The target is a Cro/CI family transcriptional regulator of prophage MuSo1, from Gammaproteobacteria: MDTLSDRLDELRGNLSYKALAELAGMSESGMRKYFPPFNSLPTIDKALRIARVFNVNLEWLATGQGPKHPEIDAELMARRDEFDEEYALIDGYHITVSAGHGAFNDDHEVKRKLAFRRKWLTFRKLTPDNLVVVFAKGDSMEPTIHSGDSILVDISKNQIEDGSIFVLRLGEELYAKRLQKNFDGGITIISDNRDDYPLQVVPASQLDSLAVIGKVVWAGHDFF

The starting binder is a nanobody (VHH) of 121 residues: QVQLQESGGGLVQPGGSLRLSCAASGRTEGIYAMSWFRQAPGKEREFVAVALSIFGKTFYADSVQGRFTVSRDDAKNTVYLQMNSLKPEDTAVYYCAISFTGWDEDSYQYWGQGTQVTVSS

The two are predicted to dock like this:
């Protein structure tokens, strides 16, 4: 490859001069002049157009020197790919339990992300897309869940399992509570801090205001 | 107390697309799950897709994953099902359903009348 025309002809391969001219925004006759046997030199603006069609560096096209293609930051992309293969990032939402106001959830409520190893998620039969993280407030689930704990919730687990902890929506507020099904079709809501929080029995006729959001499958507690 | 009206069904060739809509009216505050089910002749009704009111979560039956997209517009109380790459086995009556309490198969309180989708050459 001794000349710009030689490099252009290699890049063109089997692409017609008409097709290349259309891609570069030039006339076919103008484009043909840059190739053997004519070997005309394009102006800088036209050389740049052609370089962009083939995704090559202008310096390489013009001189044969330097890298042929623009650098993609391949090292950064490889590090991201390695991280994404090993870890899943799970969206974390702030749960508000005060003042009786729930959140209408849209994307502005994501406060942070937590990374979990995909190998651990697979071992526990958890699918990342089904998971969210919420943050506990209050003491009703002590000693099991403390205020400030991170709680991993599986939204695909929508059926009550007796004695398991679920995130519930009551009106506009989210709560973490232990649930038990009653034979009459109602549920018993259990706060693990039983000394301070009595059991609540919700009969089947009153379940319309209660949504079972998902099952709590993990909690993280900071000892600071 | 809640009325559901499906629309958008019809006849389409294999590989084609359809978009179903379902508008809810009446007592619509607090709807948690807005879902699509389908029933082919001689078969039991099966779950297709759900859009939940929180976290932006959607779930799909394995048979439609990657081909169908469910979405909801809470200002209009409307759920949509975009169906792409349709196959003859997608032929069914499609039902809209809503729940205030959960999205397991026993949780849906209100059902639409259904809209026919037919995929044939």

The site combines a hydrophobic patch (target Y93, I95, V132, V134, I155, L174 and I213) with polar target residues such as D129, N130, S156, N158, Q159, R169 and D208. The nanobody's CDR2 lays I54 and F55 on the patch, flanked by S53, K57 and F59. CDR1 sits by target R169, while CDR3 pairs its backbone with target V212 and reaches the loop around target N158. Residues are numbered sequentially along each chain, without an antibody numbering scheme.

All structures and binding outcomes here are computed rather than measured. Each step is compared with the template, the best design up to that point.

Step 1 makes R27→S + F59→V, and the pair comes out behind in the prediction. Position 27, in CDR1, has no lasting contact as either arginine or serine. In CDR2, F59 rests against target N130, I155 and S156, whereas the smaller valine reaches only I155. The hydrogen bonds from binder G30 and S53 to target R169 also disappear. Losing the broad ring is a plausible cause, though the two changes are not tested apart.

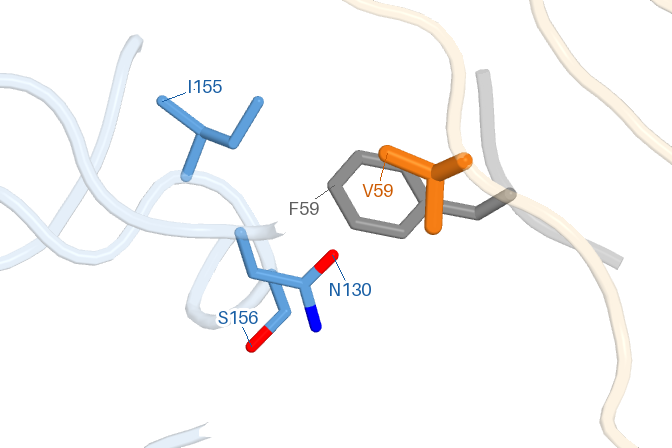
Binder F59→V, with the old side chain in gray, the new one in orange, and target N130, I155 and S156 in blue. Dashes in these pictures mark polar contacts in a single prediction; the discussion ignores those that don't recur across predictions.

With K57→R + D104→M in step 2, computed binding goes down. In CDR2, arginine keeps the lysine's hydrogen bond to the backbone of target D129, adds one to the backbone of L131 and forms a salt bridge with D91. In CDR3, methionine lies against target N158 where aspartate lay against Q159. Meanwhile, binder S53 loses its bond to target R169, and binder I54 leaves target L174. Attractive new contacts may be outweighed by disturbances elsewhere. The starting design remains the template.

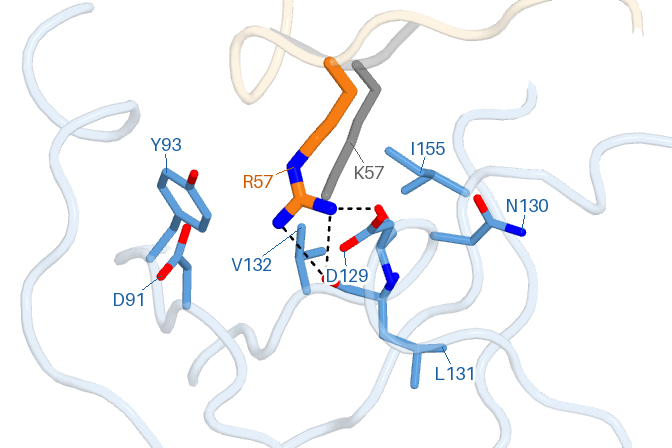
Binder K57→R among target residues including D91, D129, L131 and I155.

Step 3, Y32→H in CDR1, gives a predicted gain. Tyrosine touches target R169, A211 and I213, while the smaller histidine touches only A211. CDR3 also settles differently: binder W103 gains hydrogen bonds to target I155 and N158, and binder F100 takes over from T101 against target D208. A compact, polar ring at position 32 may let the neighboring loop seat better. H32 is carried forward.

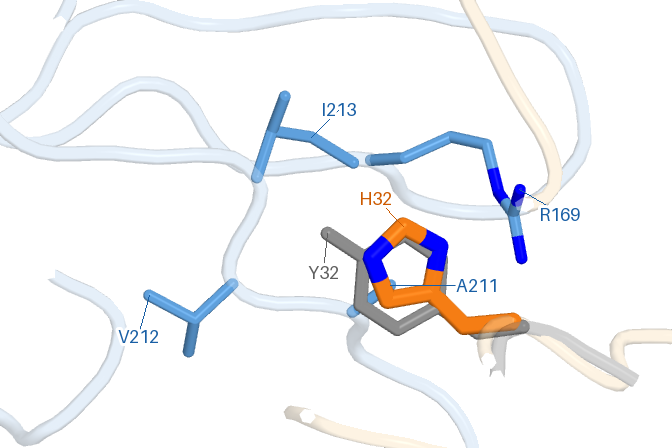
Binder Y32→H beside target R169, A211, V212 and I213.

Step 4 changes the same position, H32→V, and the result is a large predicted loss. Valine only grazes target A211, against which histidine rested. Binder F100 comes away from target D208, and the backbones of binder W103 and D104 lose their hydrogen bonds to target N158. Simply being smaller than tyrosine is evidently not enough, and a short, branched side chain may fail to support the CDR3 arrangement.

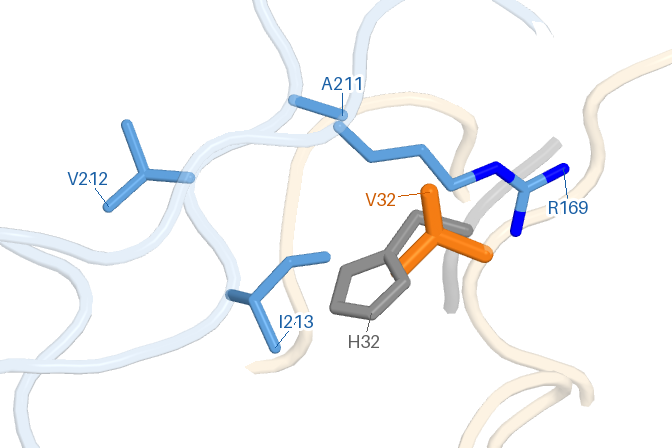
Binder H32→V with target R169, A211, V212 and I213.

In step 5, H32→F is predicted to bind much more weakly. The nanobody can no longer be placed reliably on the target, so there are no new contacts to compare with histidine's contact at target A211. Since histidine fares better than tyrosine, valine and phenylalanine, its combination of modest size, flat shape and polarity probably matters more than aromaticity alone. The template keeps H32.

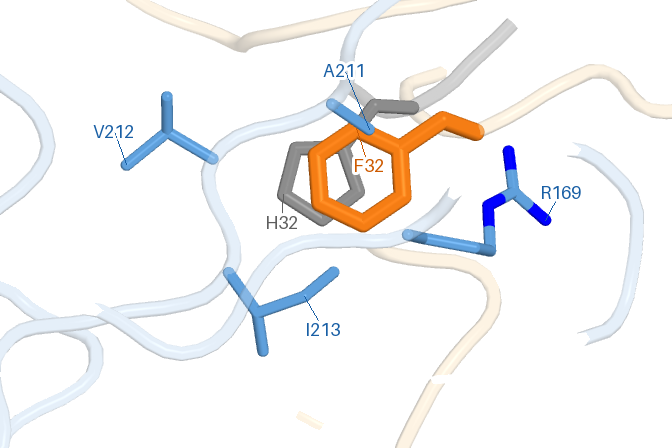
Binder H32→F near target R169, A211, V212 and I213.

Step 6 introduces D104→N in CDR3, and computed binding goes up. The aspartate bonds to target N158 only through its own backbone. Asparagine keeps that bond, adds a side-chain hydrogen bond to N158 and nestles against N158 and Q159. Elsewhere, binder I54 picks up a contact with target F104. An amide is about the size of a carboxylate but is neutral and can donate hydrogen bonds, which may suit this amide-rich target loop. N104 joins H32 in the template.

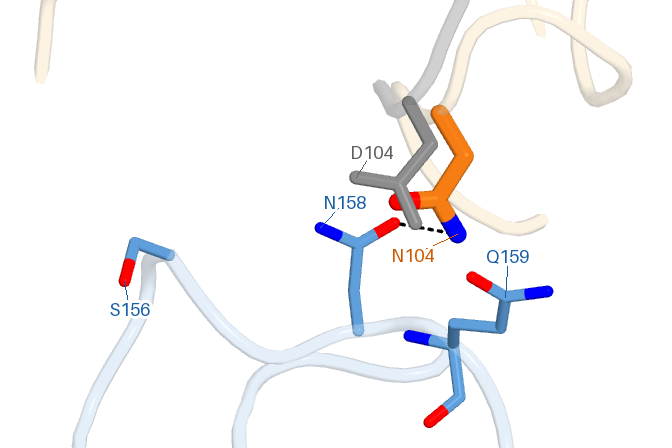
Binder D104→N alongside target S156, N158 and Q159.

K57→S, in step 7, comes out far behind in the prediction. Lysine stretches from CDR2 to bond with the backbone of target D129, whereas serine merely brushes target I155. Binder N104 also loses its side-chain bond to target N158. Serine can donate a hydrogen bond too, but it appears too short to span this gap.

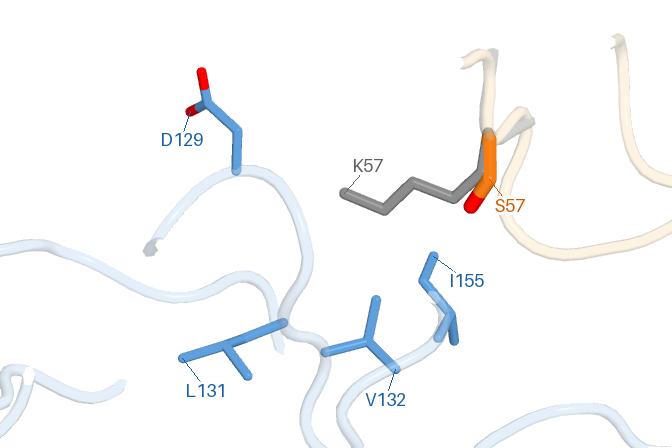
Binder K57→S with target D129, L131, V132 and I155.

Step 8 combines I54→L + G102→T, and the design is predicted to bind more tightly. In CDR2, leucine keeps the isoleucine's contacts with target L174 and I213 but gives up target F104. In CDR3, glycine hardly met target N158, and threonine now leans on target V212. Binder H32 gains a hydrogen bond to the backbone of target V212 and a contact with I213, although binder W103 and N104 lose their earlier hydrogen bonds to target N158. A closer fit along the target's V212 strand may outweigh those losses. Neither change can be credited alone, and both enter the template.

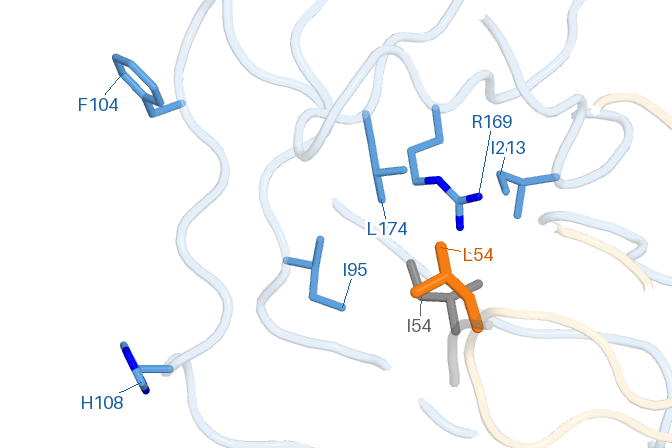
Binder I54→L among target residues including F104, L174 and I213.

Step 9, F55→Y + F100→S, brings a large predicted loss. In the template, F55 of CDR2 sits among target Y93, I95, V132, V134, I155 and I213, and tyrosine retains only Y93, V132 and V134. In CDR3, serine replaces the ring's contact with target D208 by a hydrogen bond to that residue's backbone, and binder T102 slips off target V212. A hydroxyl may be poorly tolerated in the hydrophobic patch, but removing the F100 ring could also contribute.

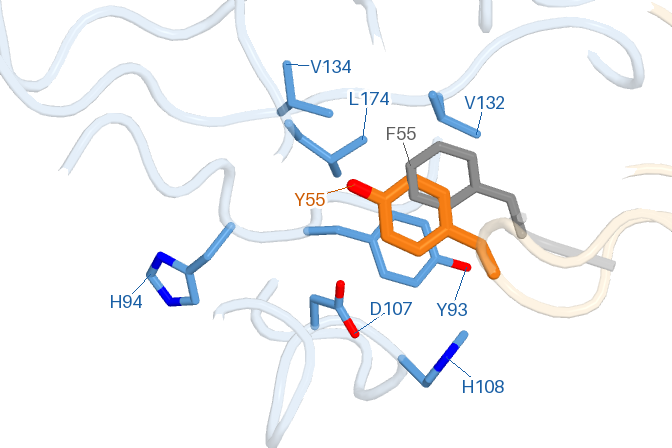
Binder F55→Y with target residues including Y93, V132 and V134.

In step 10, W103→Y + Q109→N lowers computed binding. Both positions are in CDR3. Tryptophan lies against target S156 and N158, while tyrosine keeps the N158 contact and bonds to the backbones of target I155 and S156. Binder position 109 only skims target D208 in either form. The new hydrogen bonds may not repay the loss of tryptophan's broad surface, since polar groups must give up water to form them, but the pairing leaves the cause open.

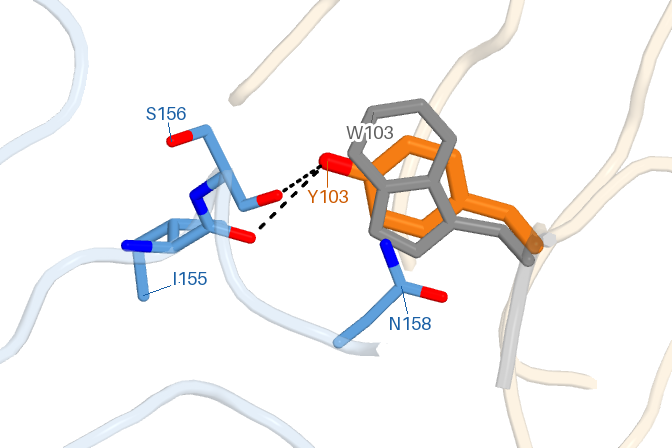
Binder W103→Y beside target I155, S156 and N158.

Step 11 pairs F55→Y + T102→Y and falls far behind in the prediction. Of the phenylalanine's contacts, tyrosine at 55 holds only target Y93 and V132. Tyrosine at 102 keeps the threonine's contact with target V212 and adds I160. The visible damage is thus at position 55, which again casts suspicion on the hydroxyl without clearing the extra bulk at 102.

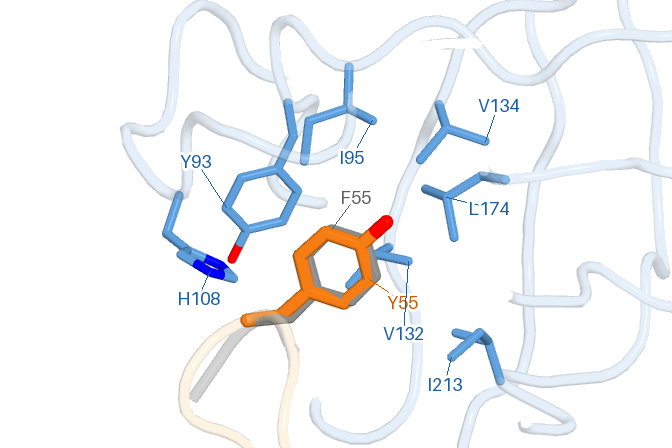
Binder F55→Y among target residues including Y93, I95, V132, V134 and I213.

For step 12, S53→Y in CDR2, computed binding drops sharply. Serine forms a hydrogen bond with target R169, whereas tyrosine finds no stable partner. The effects spread: binder H32, F55 and F100 lose contact with target A211, I213 and D208, respectively, although binder T101 and T102 make new contacts. The large ring probably cannot fit where serine does, and so shifts the surrounding loops.

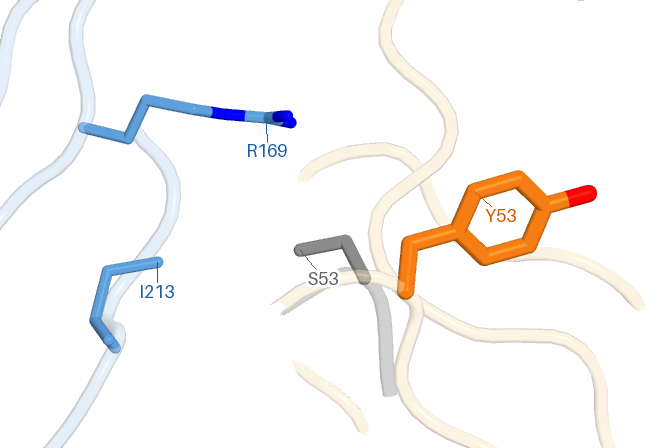
Binder S53→Y near target R169 and I213.

Step 13 makes F55→M + Y110→R, a design predicted to bind much more weakly. In the template, F55 covers the hydrophobic patch, while Y110 of CDR3 scarcely reaches target D208. The variant has no dependable bound structure, so its contacts cannot explain the result. Flexible methionine may be a poor substitute for a rigid ring, or the new charge may unsettle CDR3.

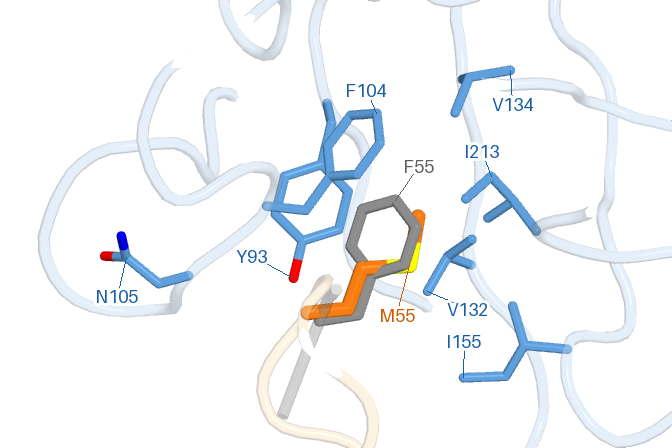
Binder F55→M with target residues including Y93, V132, V134, I155 and I213.

F55→Y + F100→D, in step 14, produces a large predicted loss. Where the nanobody would sit is again uncertain, leaving nothing to compare with F55 on the hydrophobic patch or F100 against target D208. On chemical grounds, aspartate at 100 could repel D208, adding to any cost of the hydroxyl at 55.

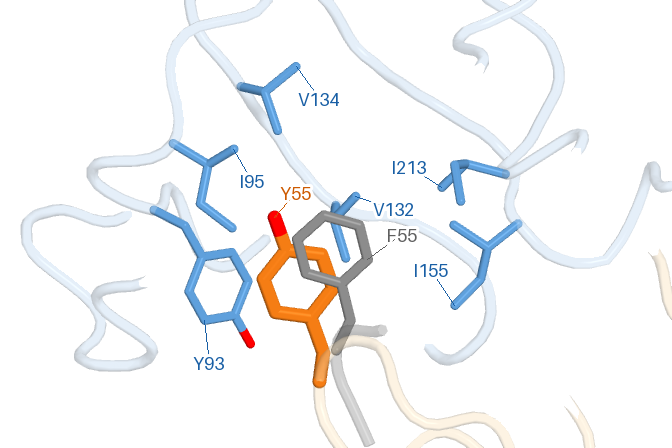
Binder F55→Y beside target Y93, I95, V132, V134, I155 and I213.

Step 15 applies F55→R + F100→Y, which comes out far behind in the prediction. Arginine forms salt bridges with target D91 and D107, bonds to Y93 and touches target F104, but it abandons the phenylalanine's contacts with I95, V132, V134, I155 and I213. Binder L54 also moves off target L174. Tyrosine at 100 rests on target D208 just as phenylalanine did. The likelier cause is therefore at 55, where salt bridges seem unable to replace hydrophobic burial, although that change is not isolated.

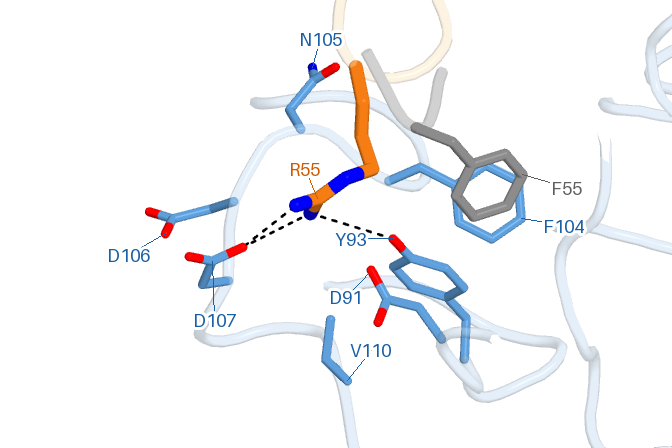
Binder F55→R among target residues including D91, Y93, F104 and D107.

The best design overall is the template from step 8, which carries Y32→H + I54→L + G102→T + D104→N. It is predicted to bind much more tightly than the starting nanobody, and its interface is modelled with confidence.

Its sequence is: QVQLQESGGGLVQPGGSLRLSCAASGRTEGIHAMSWFRQAPGKEREFVAVALSLFGKTFYADSVQGRFTVSRDDAKNTVYLQMNSLKPEDTAVYYCAISFTTWNEDSYQYWGQGTQVTVSS

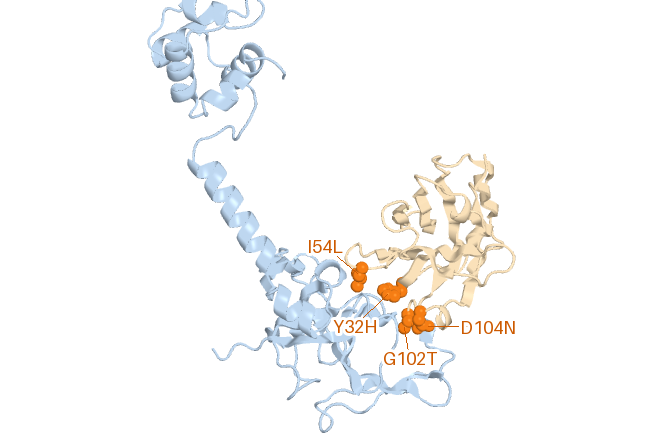
The final complex, with the target in pale blue, the binder in pale orange and the side chains that differ from the start as orange spheres.

Against this target, the predictions favor a hydrophobic center in CDR2, with F55 on the patch around target V132 and V134, L54 against target L174 and I213, and F59 over target N130, I155 and S156. Around that center they favor polar side chains of matching reach: a small serine at 53 for target R169, a long lysine at 57 for the backbone of target D129, and a compact histidine at 32 beside target A211 to I213. In CDR3, the favored arrangement places F100 on target D208, T101 and T102 along target V212, and W103 and a neutral amide at 104 against the loop around target N158.

The predictions argue most directly against valine or phenylalanine at binder position 32, a bulky ring at 53 and a short side chain at 57. Every design that replaces F55 also shows a large predicted loss, and those replacing F59, F100 or W103 fall behind too, though always alongside another change. Extra hydrogen bonds or salt bridges are not favored when they come at the expense of the existing hydrophobic fit.